Reading a binding site through its substitutions: a minibinder against microsomal glutathione S-transferase 3

The target is microsomal glutathione S-transferase 3, an enzyme embedded in cellular membranes. The site considered here sets a mixed chemical problem. It carries several lysines and arginines, whose positive charges call for acidic partners, but these are interleaved with tyrosines, a proline and small polar residues that call for good packing or well-placed hydrogen bonds. A binder has to answer both demands at once, and a side chain that suits one patch can be wrong a single helical turn away.

The target sequence is: MDVTIPSEYGYVLLVALAGTFVNQWHSLLTSSKRKKAQVPYPICYATDGEITPGTDKYVFNCAQRAHANYVESMPQFYVSMMISGLTHPQIAAGLGATYLVGRIVYAIGYVDPGKVSGKGRLQGSPFIYAAQIGLWGYAGHAVWRMIMG

The binder is a helical minibinder of 92 residues, and its starting sequence is: SEIIKEIKEEEFIEEAKTLLEYAEDIAESGEFDVAFGDKGDGYFFLGNGISSIIDRLEQILVIKDEEARKEIKEAIKNLKKLKKELLEKLEQ

A model of the two together, with the target as the first chain:
């Protein structure tokens, strides 16, 4: 197999590895909020009792939603980043790191005690989507170069 | 007894004001969920956010203050309209 990968691809791999720890961190955040809200396993989202915004059960549901949102978006993040790194590894790693910081801000904002509505997640959303759009652009360019030769 | 009833009535009215502030937050963030195509979070806020607020406000309508009841009823009507509009945007 005759495949050349830039030596700086290690930065992309570092960000990819960090993303797996960010996923574990989401799990721990949700478990913490589950414990405070006294929501027993195997309940995924609280539906009984005090679930209006501001309640512990609402905050638990927000943490669970933040984690689910991260997992739902992992395929487009990882695939676009790993492709983008084939031609622009430092840019791909930078956009990937921005995406992960945005995800942490998103989850923290989702469960923010000052904005118990879940609105605080919007502090992370623009950075997540700007990074993802950049990763799609570079991945598309890399794919085009490989196809067209 | 009448003092206790007045305190509980004031607590219900203050709760309604707080819930309406959260509804405003949810409406603003819902527009961003639509703009970014984040449908899972949009549907979540309609269920856990707006619907739960509507349900609680309907419970608060037992208050005797006629002006507050009128305002809460109007707010419920507006929130039901908002929920329908957000659902339609998410389904597009």
């Amino acid at each position: 197999m005759d495949v050349t990968i830039p030596s700086e691809y290690g930065y992309v791999l570092l960000v990819a590895l960090a993303g797996t720890f960010v996923n574990q961190w989401h799990s721990l955040l949700t478990s913490s909020k589950r414990k405070k809200a006294q929501v027993p396993y195997p309940i995924c989202y609280a539906t009984d009792g005090e679930i209006t915004p501001g309640t512990d059960k609402y905050v638990f549901n927000c943490a669970q939603r933040a984690h689910a949102n991260y997992v739902e978006s992992m395929p487009q993040f990882y695939v676009s980043m790993m492709i983008s790194g084939l031609t622009h590894p430092q840019i791909a790693a930078g956009l990937g790191a921005t995406y992960l910081v945005g995800r942490i801000v998103y989850a923290i904002g989702y469960v923010d005690p000052g904005k118990v509505s879940g609105k605080g997640r919007l502090q992370g959303s623009p950075f997540i989507y700007a990074a993802q759009i950049g990763l799609w652009g570079y991945a598309g360019h890399a794919v085009w170069r490989m196809i067209m030769g | 007894s009448e003092i206790i009833k007045e305190i509980k009535e004031e607590e219900f009215i203050e709760e309604a004001k707080t819930l309406l502030e959260y509804a405003e937050d949810i409406a603003e963030s819902g527009e961003f969920d639509v703009a970014f195509g984040d449908k899972g979070d949009g549907y979540f806020f309609l269920g856990n956010g707006i619907s739960s607020i509507i349900d609680r406000l309907e419970q608060i309508l037992v208050i005797k203050d006629e002006e507050a009841r009128k305002e809460i009823k109007e707010a419920i009507k507006n929130l039901k309209k908002l929920k329908k509009e957000l659902l339609e945007k998410l389904e597009q």

Everything below, structures and outcomes alike, is computed from predicted models of the interface; nothing has been measured.

In the starting model, helix 1 of the binder lies along target residues 116 to 129. Its Y22 packs on P53 and V116, D25 and E28 pair with K119, D33 pairs with R121, and F32 and F36 rest on L122 and Y129. Helix 2 brings D41 to R65, N69, Y106 and Y110, while F44 packs on N61, C62 and R65, and F45 on Y110 and R121. Each mutant alters the best design so far. If it is predicted to be better it becomes the new reference, and otherwise it is set aside.

The first mutant, F45L/N48L, changes two neighbouring positions on helix 2 of the binder to leucine. It underperforms the starting design in silico by a wide margin, so the starting design remains the reference. Beforehand, F45 packs on the target's Y110 and R121, and N48 on Y58. The mutant has no reliably predicted placement, so its new contacts cannot be read. Perhaps the site tolerates poorly the loss of a polar side chain at 48, but the pair alone cannot say which leucine is at fault.

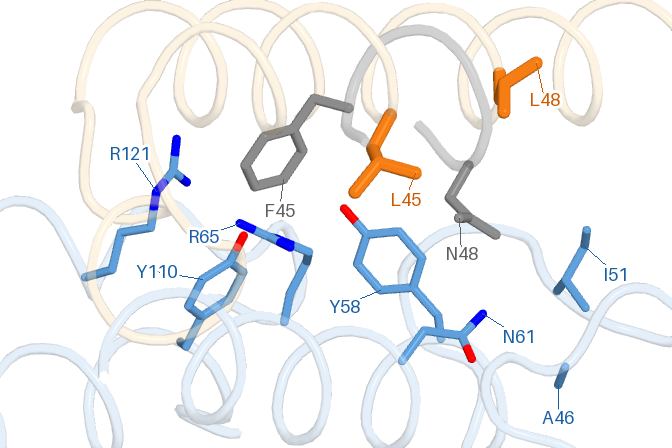
F45L/N48L laid onto the earlier design's pose, with the old side chains in gray, the new ones in orange and target residues including Y58, Y110 and R121 in blue. Dashes in these pictures mark polar contacts in a single prediction; the text goes by what most predictions agree on, which may be fewer bonds.

Next comes D33E/F45W, which lengthens an acid on helix 1 and enlarges an aromatic on helix 2. Predicted affinity is lower, and the starting design is kept. Its D33 forms a salt bridge with the target's R121, and F45 packs on that same arginine and on Y110. The model gives no dependable position for either new side chain. Both substitutions add bulk around R121, which may crowd it, though their separate effects remain unknown.

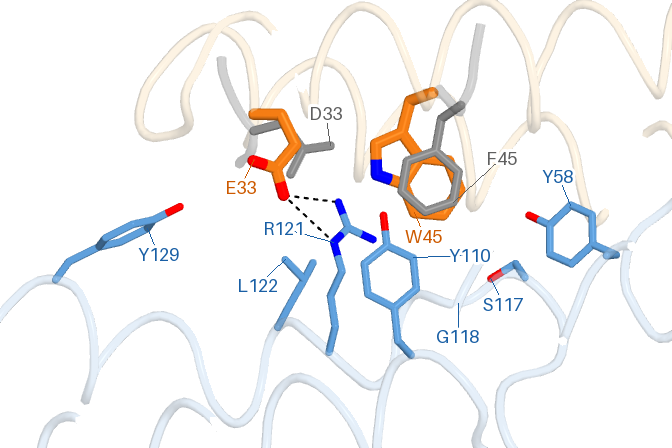
D33E/F45W, shown with target residues Y110, R121, L122 and Y129.

D25K reverses the charge of one helix 1 residue. The modelled interface deteriorates badly, and the starting design stays in place. D25 has a salt bridge with the target's K119 and a hydrogen bond to S117; once it is lysine, the prediction no longer commits to a binding pose. The likely reason is simple: a positive side chain facing a positive K119 exchanges attraction for repulsion.

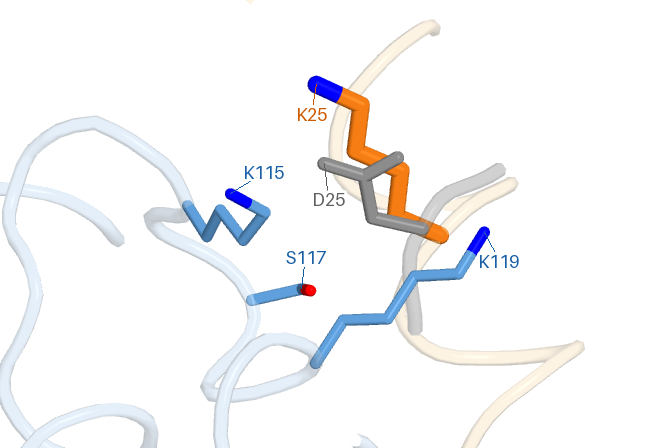
D25K, shown with target residues K115, S117 and K119.

G49E puts a charged side chain where helix 2 has none. This mutant falls far below the starting design in predicted affinity and is not carried forward. G49 makes only slight contact with the target's P53 and Y58, and the model cannot place the glutamate with confidence. Glycine's value here may lie in its small size, which lets the helix come close to the target; a larger, charged residue would need space and water.

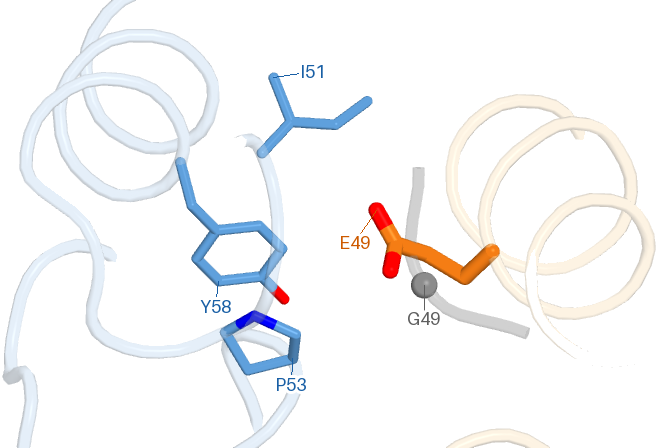
G49E, shown with target residues I51, P53 and Y58.

D25L/F45Y returns to two positions already seen, replacing the helix 1 acid with a greasy residue and adding a hydroxyl to the helix 2 aromatic. In silico it underperforms heavily, leaving the starting design as the reference. D25 again gives up its salt bridge with K119 and hydrogen bond to S117, and F45 its packing on Y110 and R121, with no trustworthy pose to show what replaces them. Leucine cannot pair with a lysine's charge, which may explain part of the loss; the share due to F45Y is unresolved.

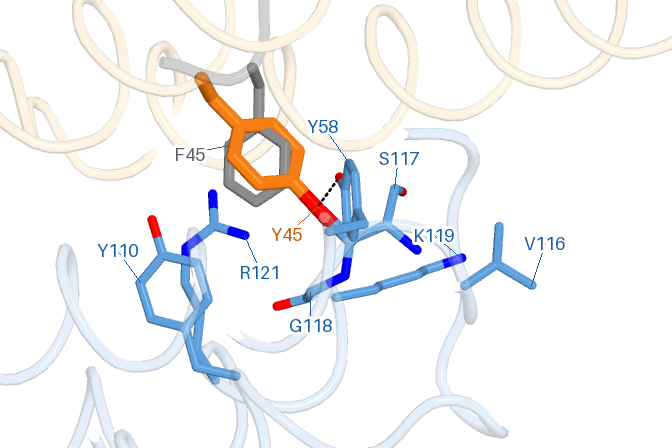
D25L/F45Y, shown with target residues Y110, S117, K119 and R121.

F45L now appears by itself, without a change at 48. The mutant outperforms the starting design, and it becomes the best design so far. The leucine touches the target's Y58, S117 and R121 only lightly, where the phenylalanine packed on Y110 and R121. Meanwhile S29, on helix 1 of the binder, gains hydrogen bonds to R121 from both its backbone and its side chain. A smaller residue at 45 may ease the fit around R121. The result also casts suspicion on N48L in the earlier pair, since L45 is acceptable when N48 is kept.

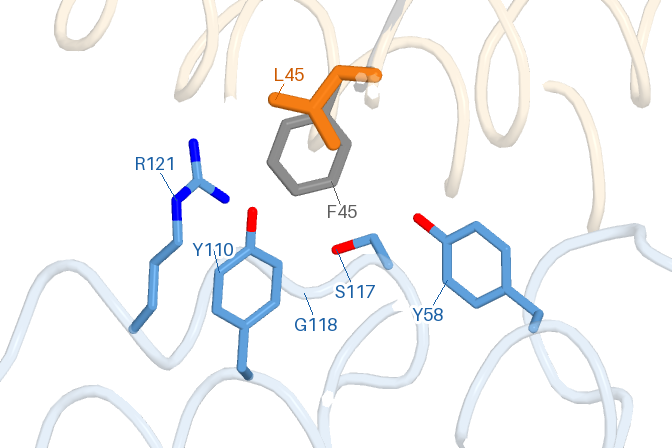
F45L, shown with target residues Y58, Y110, S117 and R121.

S29A/D33V removes polar character from two helix 1 positions. The predicted interface is much poorer, so the F45L design is retained. In that design S29 packs on the target's K119 and L122 and hydrogen-bonds to R121, and D33 forms a salt bridge with R121. The mutant has no confident placement. Neither alanine nor valine offers a side chain that can hydrogen-bond or pair with a charge, a plausible cause of the drop, but the two losses cannot be separated.

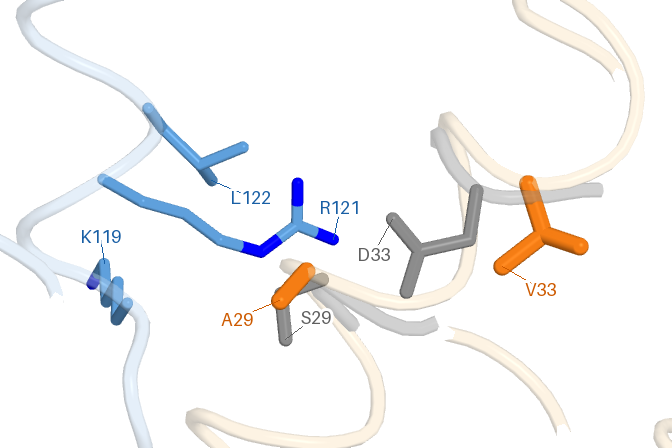
S29A/D33V, shown with target residues K119, R121 and L122.

S29Q keeps position 29 polar but makes it longer. Predicted affinity is higher, and this mutant, which also carries F45L, becomes the best design so far. The serine's contacts with K119, L122 and R121 give way to a broader set: Q29 hydrogen-bonds to S117, including its backbone, and to R121, while packing on G118, K119, R121 and L122. One contact elsewhere, D41 packing on R65, disappears. The extra length of glutamine probably lets a polar group reach the 117 to 118 loop as well as the arginine.

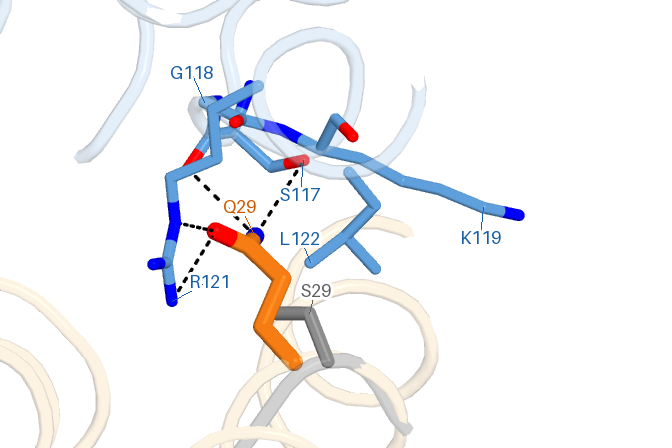
S29Q, shown with target residues S117, G118, K119, R121 and L122.

Q29F tests a large aromatic at the same place. The mutant is far worse by prediction, and the S29Q design is kept. Here the pose is readable: F29 still packs on the target's S117, G118, K119 and L122, but every hydrogen bond that Q29 made to S117 and R121 is gone. Phenylalanine fills space without satisfying polar partners, which may be what costs the design, for much of the packing survives. N48 also loses its packing on N61, while D41 is no longer close to the like-charged E72 of the target.

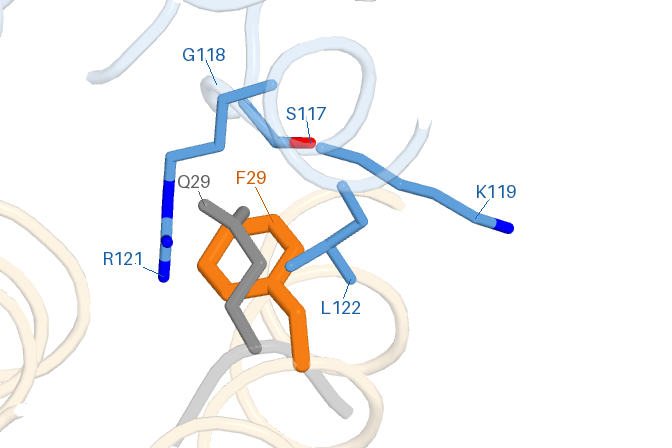
Q29F, shown with target residues S117, G118, K119, R121 and L122.

F44I trims an aromatic on helix 2 to a branched aliphatic. Predicted affinity drops, and the S29Q design remains the reference. F44 packs on the target's Y58, N61, C62, R65 and Y110, whereas I44 reaches only Y45 and R65. New packing by the binder's F32 on S125 and Y129, and by D41 on R65, does not make up the difference. Isoleucine is smaller and has no aromatic ring, so it probably covers this patch less well.

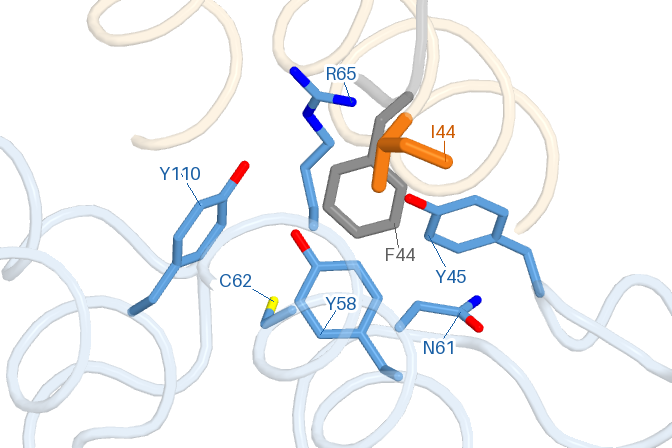
F44I, shown with target residues Y58, N61, C62, R65 and Y110.

D38Q exchanges a charged residue for a neutral one in the loop between the helices. Its predicted affinity is about level with that of the S29Q design, which therefore stays the best design so far. D38 only grazes the target's N69; Q38 hydrogen-bonds to N69 and Y129, and F32 picks up packing on S125 and Y129. Against that, D41 loses its hydrogen bond to Y106 and N48 its packing on N61. The gains and losses may roughly cancel.

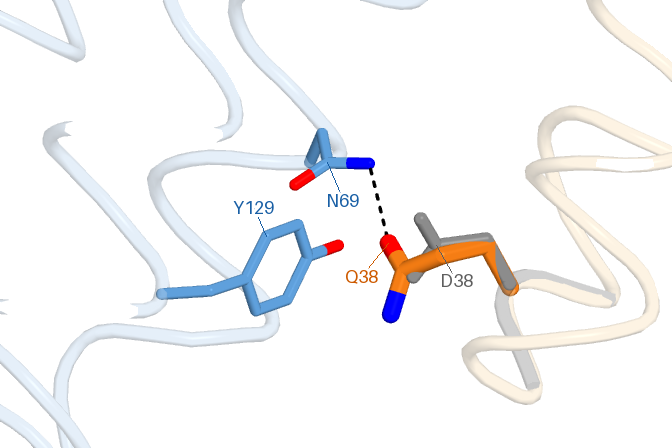
D38Q, shown with target residues N69 and Y129.

D41K reverses the charge at the start of helix 2. The modelled interface collapses in quality, and the S29Q design is kept. D41 is unusually well connected: it has salt bridges with the target's R65 and R121, and hydrogen bonds to N69, Y106 and Y110. Its one visible drawback is its closeness to E72. The lysine has no reliable pose, and repulsion from the two arginines is the obvious suspect.

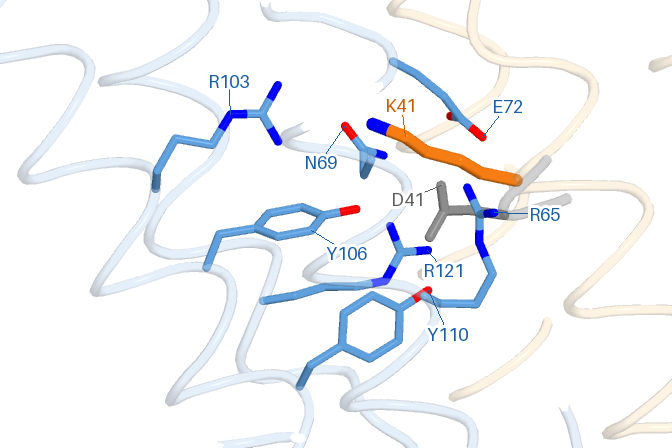
D41K laid onto the earlier design's pose, with target residues R65, N69, E72, Y106, Y110 and R121.

D41Y removes the charge but keeps a hydroxyl. This, too, is far worse in silico, so the reference does not change. The aspartate's network with R65, R121, N69, Y106 and Y110 is given up, and the tyrosine cannot be placed with confidence. A hydroxyl can hydrogen-bond, but a neutral residue cannot replace the salt bridges, and tyrosine is also much larger.

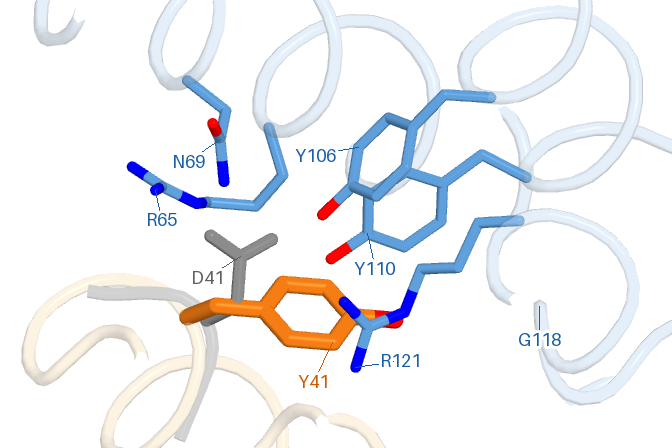
D41Y laid onto the earlier design's pose, with target residues R65, N69, Y106, Y110 and R121.

D41F/S52L puts greasy residues at both ends of helix 2's contact surface. Predicted affinity is much lower, and the S29Q design still stands. D41 would lose the same polar network, and S52 its packing on the target's I51 and T52; the model settles on no clear pose. Phenylalanine lacks both charge and hydroxyl, which fits the pattern at 41, but the contribution of S52L is not isolated.

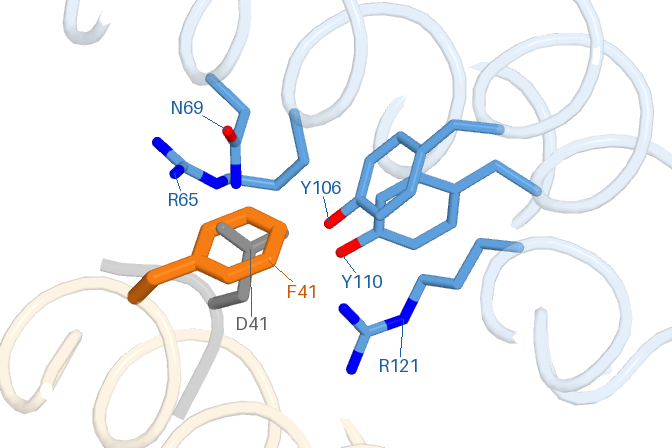
D41F from the D41F/S52L mutant, laid onto the earlier design's pose with target residues R65, N69, Y106, Y110 and R121.

F36M/I50M introduces two methionines, one on each helix. The mutant outperforms the S29Q design in silico and becomes the best design so far. M36 packs on the target's Y129, just as F36 did, and position 50 has no steady target contact before or after. Elsewhere, F32 gains packing on S125 and Y129, while Q29 loses its packing on R121 and N48 its contacts with N61. These mixed changes do not clearly explain the improvement, and neither methionine can be given the credit alone.

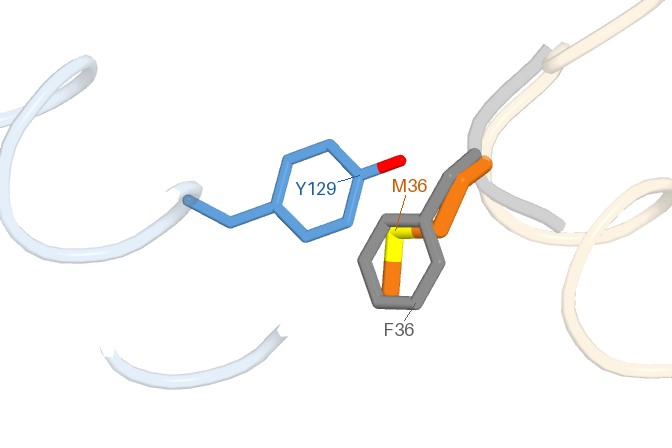
F36M from the F36M/I50M mutant, shown with target residue Y129.

Y22K replaces an aromatic near the start of helix 1 with a long, charged chain. It is predicted to be worse, so the F36M/I50M design is kept. Y22 packs on the target's P53 and V116; K22 still packs on both and adds a hydrogen bond to the backbone of P53. The added bond evidently does not compensate. A flat aromatic ring probably suits proline and valine better than a flexible, charged side chain.

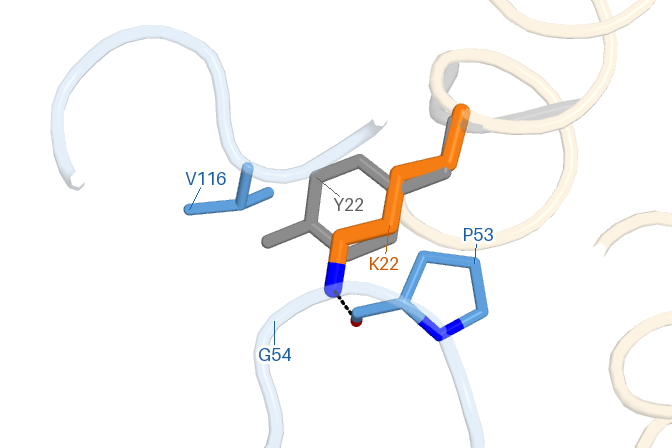
Y22K, shown with target residues P53, G54 and V116.

The best design overall is therefore the one carrying F45L, S29Q, F36M and I50M, and its predicted affinity is far higher than that of the starting design. Its sequence is: SEIIKEIKEEEFIEEAKTLLEYAEDIAEQGEFDVAMGDKGDGYFLLGNGMSSIIDRLEQILVIKDEEARKEIKEAIKNLKKLKKELLEKLEQ

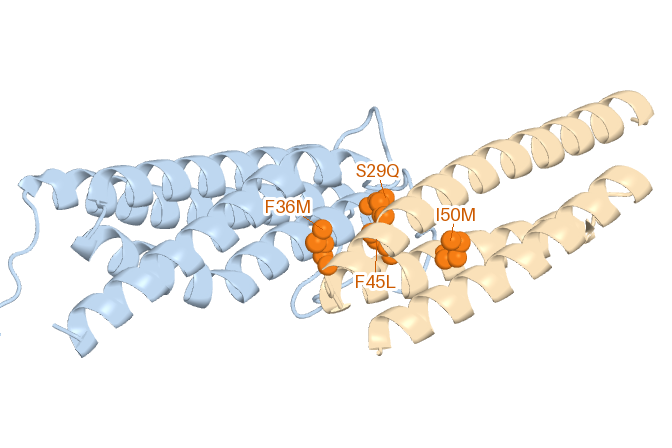
The whole final complex, with the target in pale blue, the binder in pale orange and the side chains that differ from the start as orange spheres.

What this target wants from a binder, as far as the predictions go, is acid where it is basic, and shape-matched packing between those points. The clearest requirement is at 41, where aspartate serves R65 and its polar neighbours; lysine and tyrosine each fail there alone, and phenylalanine fails in a pair. Position 25 also favors aspartate, facing K119 and S117, and a positive charge there is strongly disfavored. D33 pairs with R121 and is best kept, though it was changed only alongside other residues. Position 29 favors a long, neutral, polar side chain such as glutamine, which reaches S117 and R121; packing alone, as with phenylalanine, is not enough.

Among the packing positions, 44 favors phenylalanine against Y58, C62 and Y110, and 22 favors tyrosine against P53 and V116. Position 45 favors leucine over phenylalanine when N48 is retained, while the larger aromatics there were tried only in pairs that did poorly. Glycine at 49 should stay small. Leucine at 48 looks risky, on indirect evidence. The loop position 38 tolerates either aspartate or glutamine, and methionines at 36 and 50 help as a pair for reasons the contacts leave open. Above all, the predictions favor avoiding positive charge opposite K119 and R65, and avoiding greasy replacements for side chains that hold polar partners.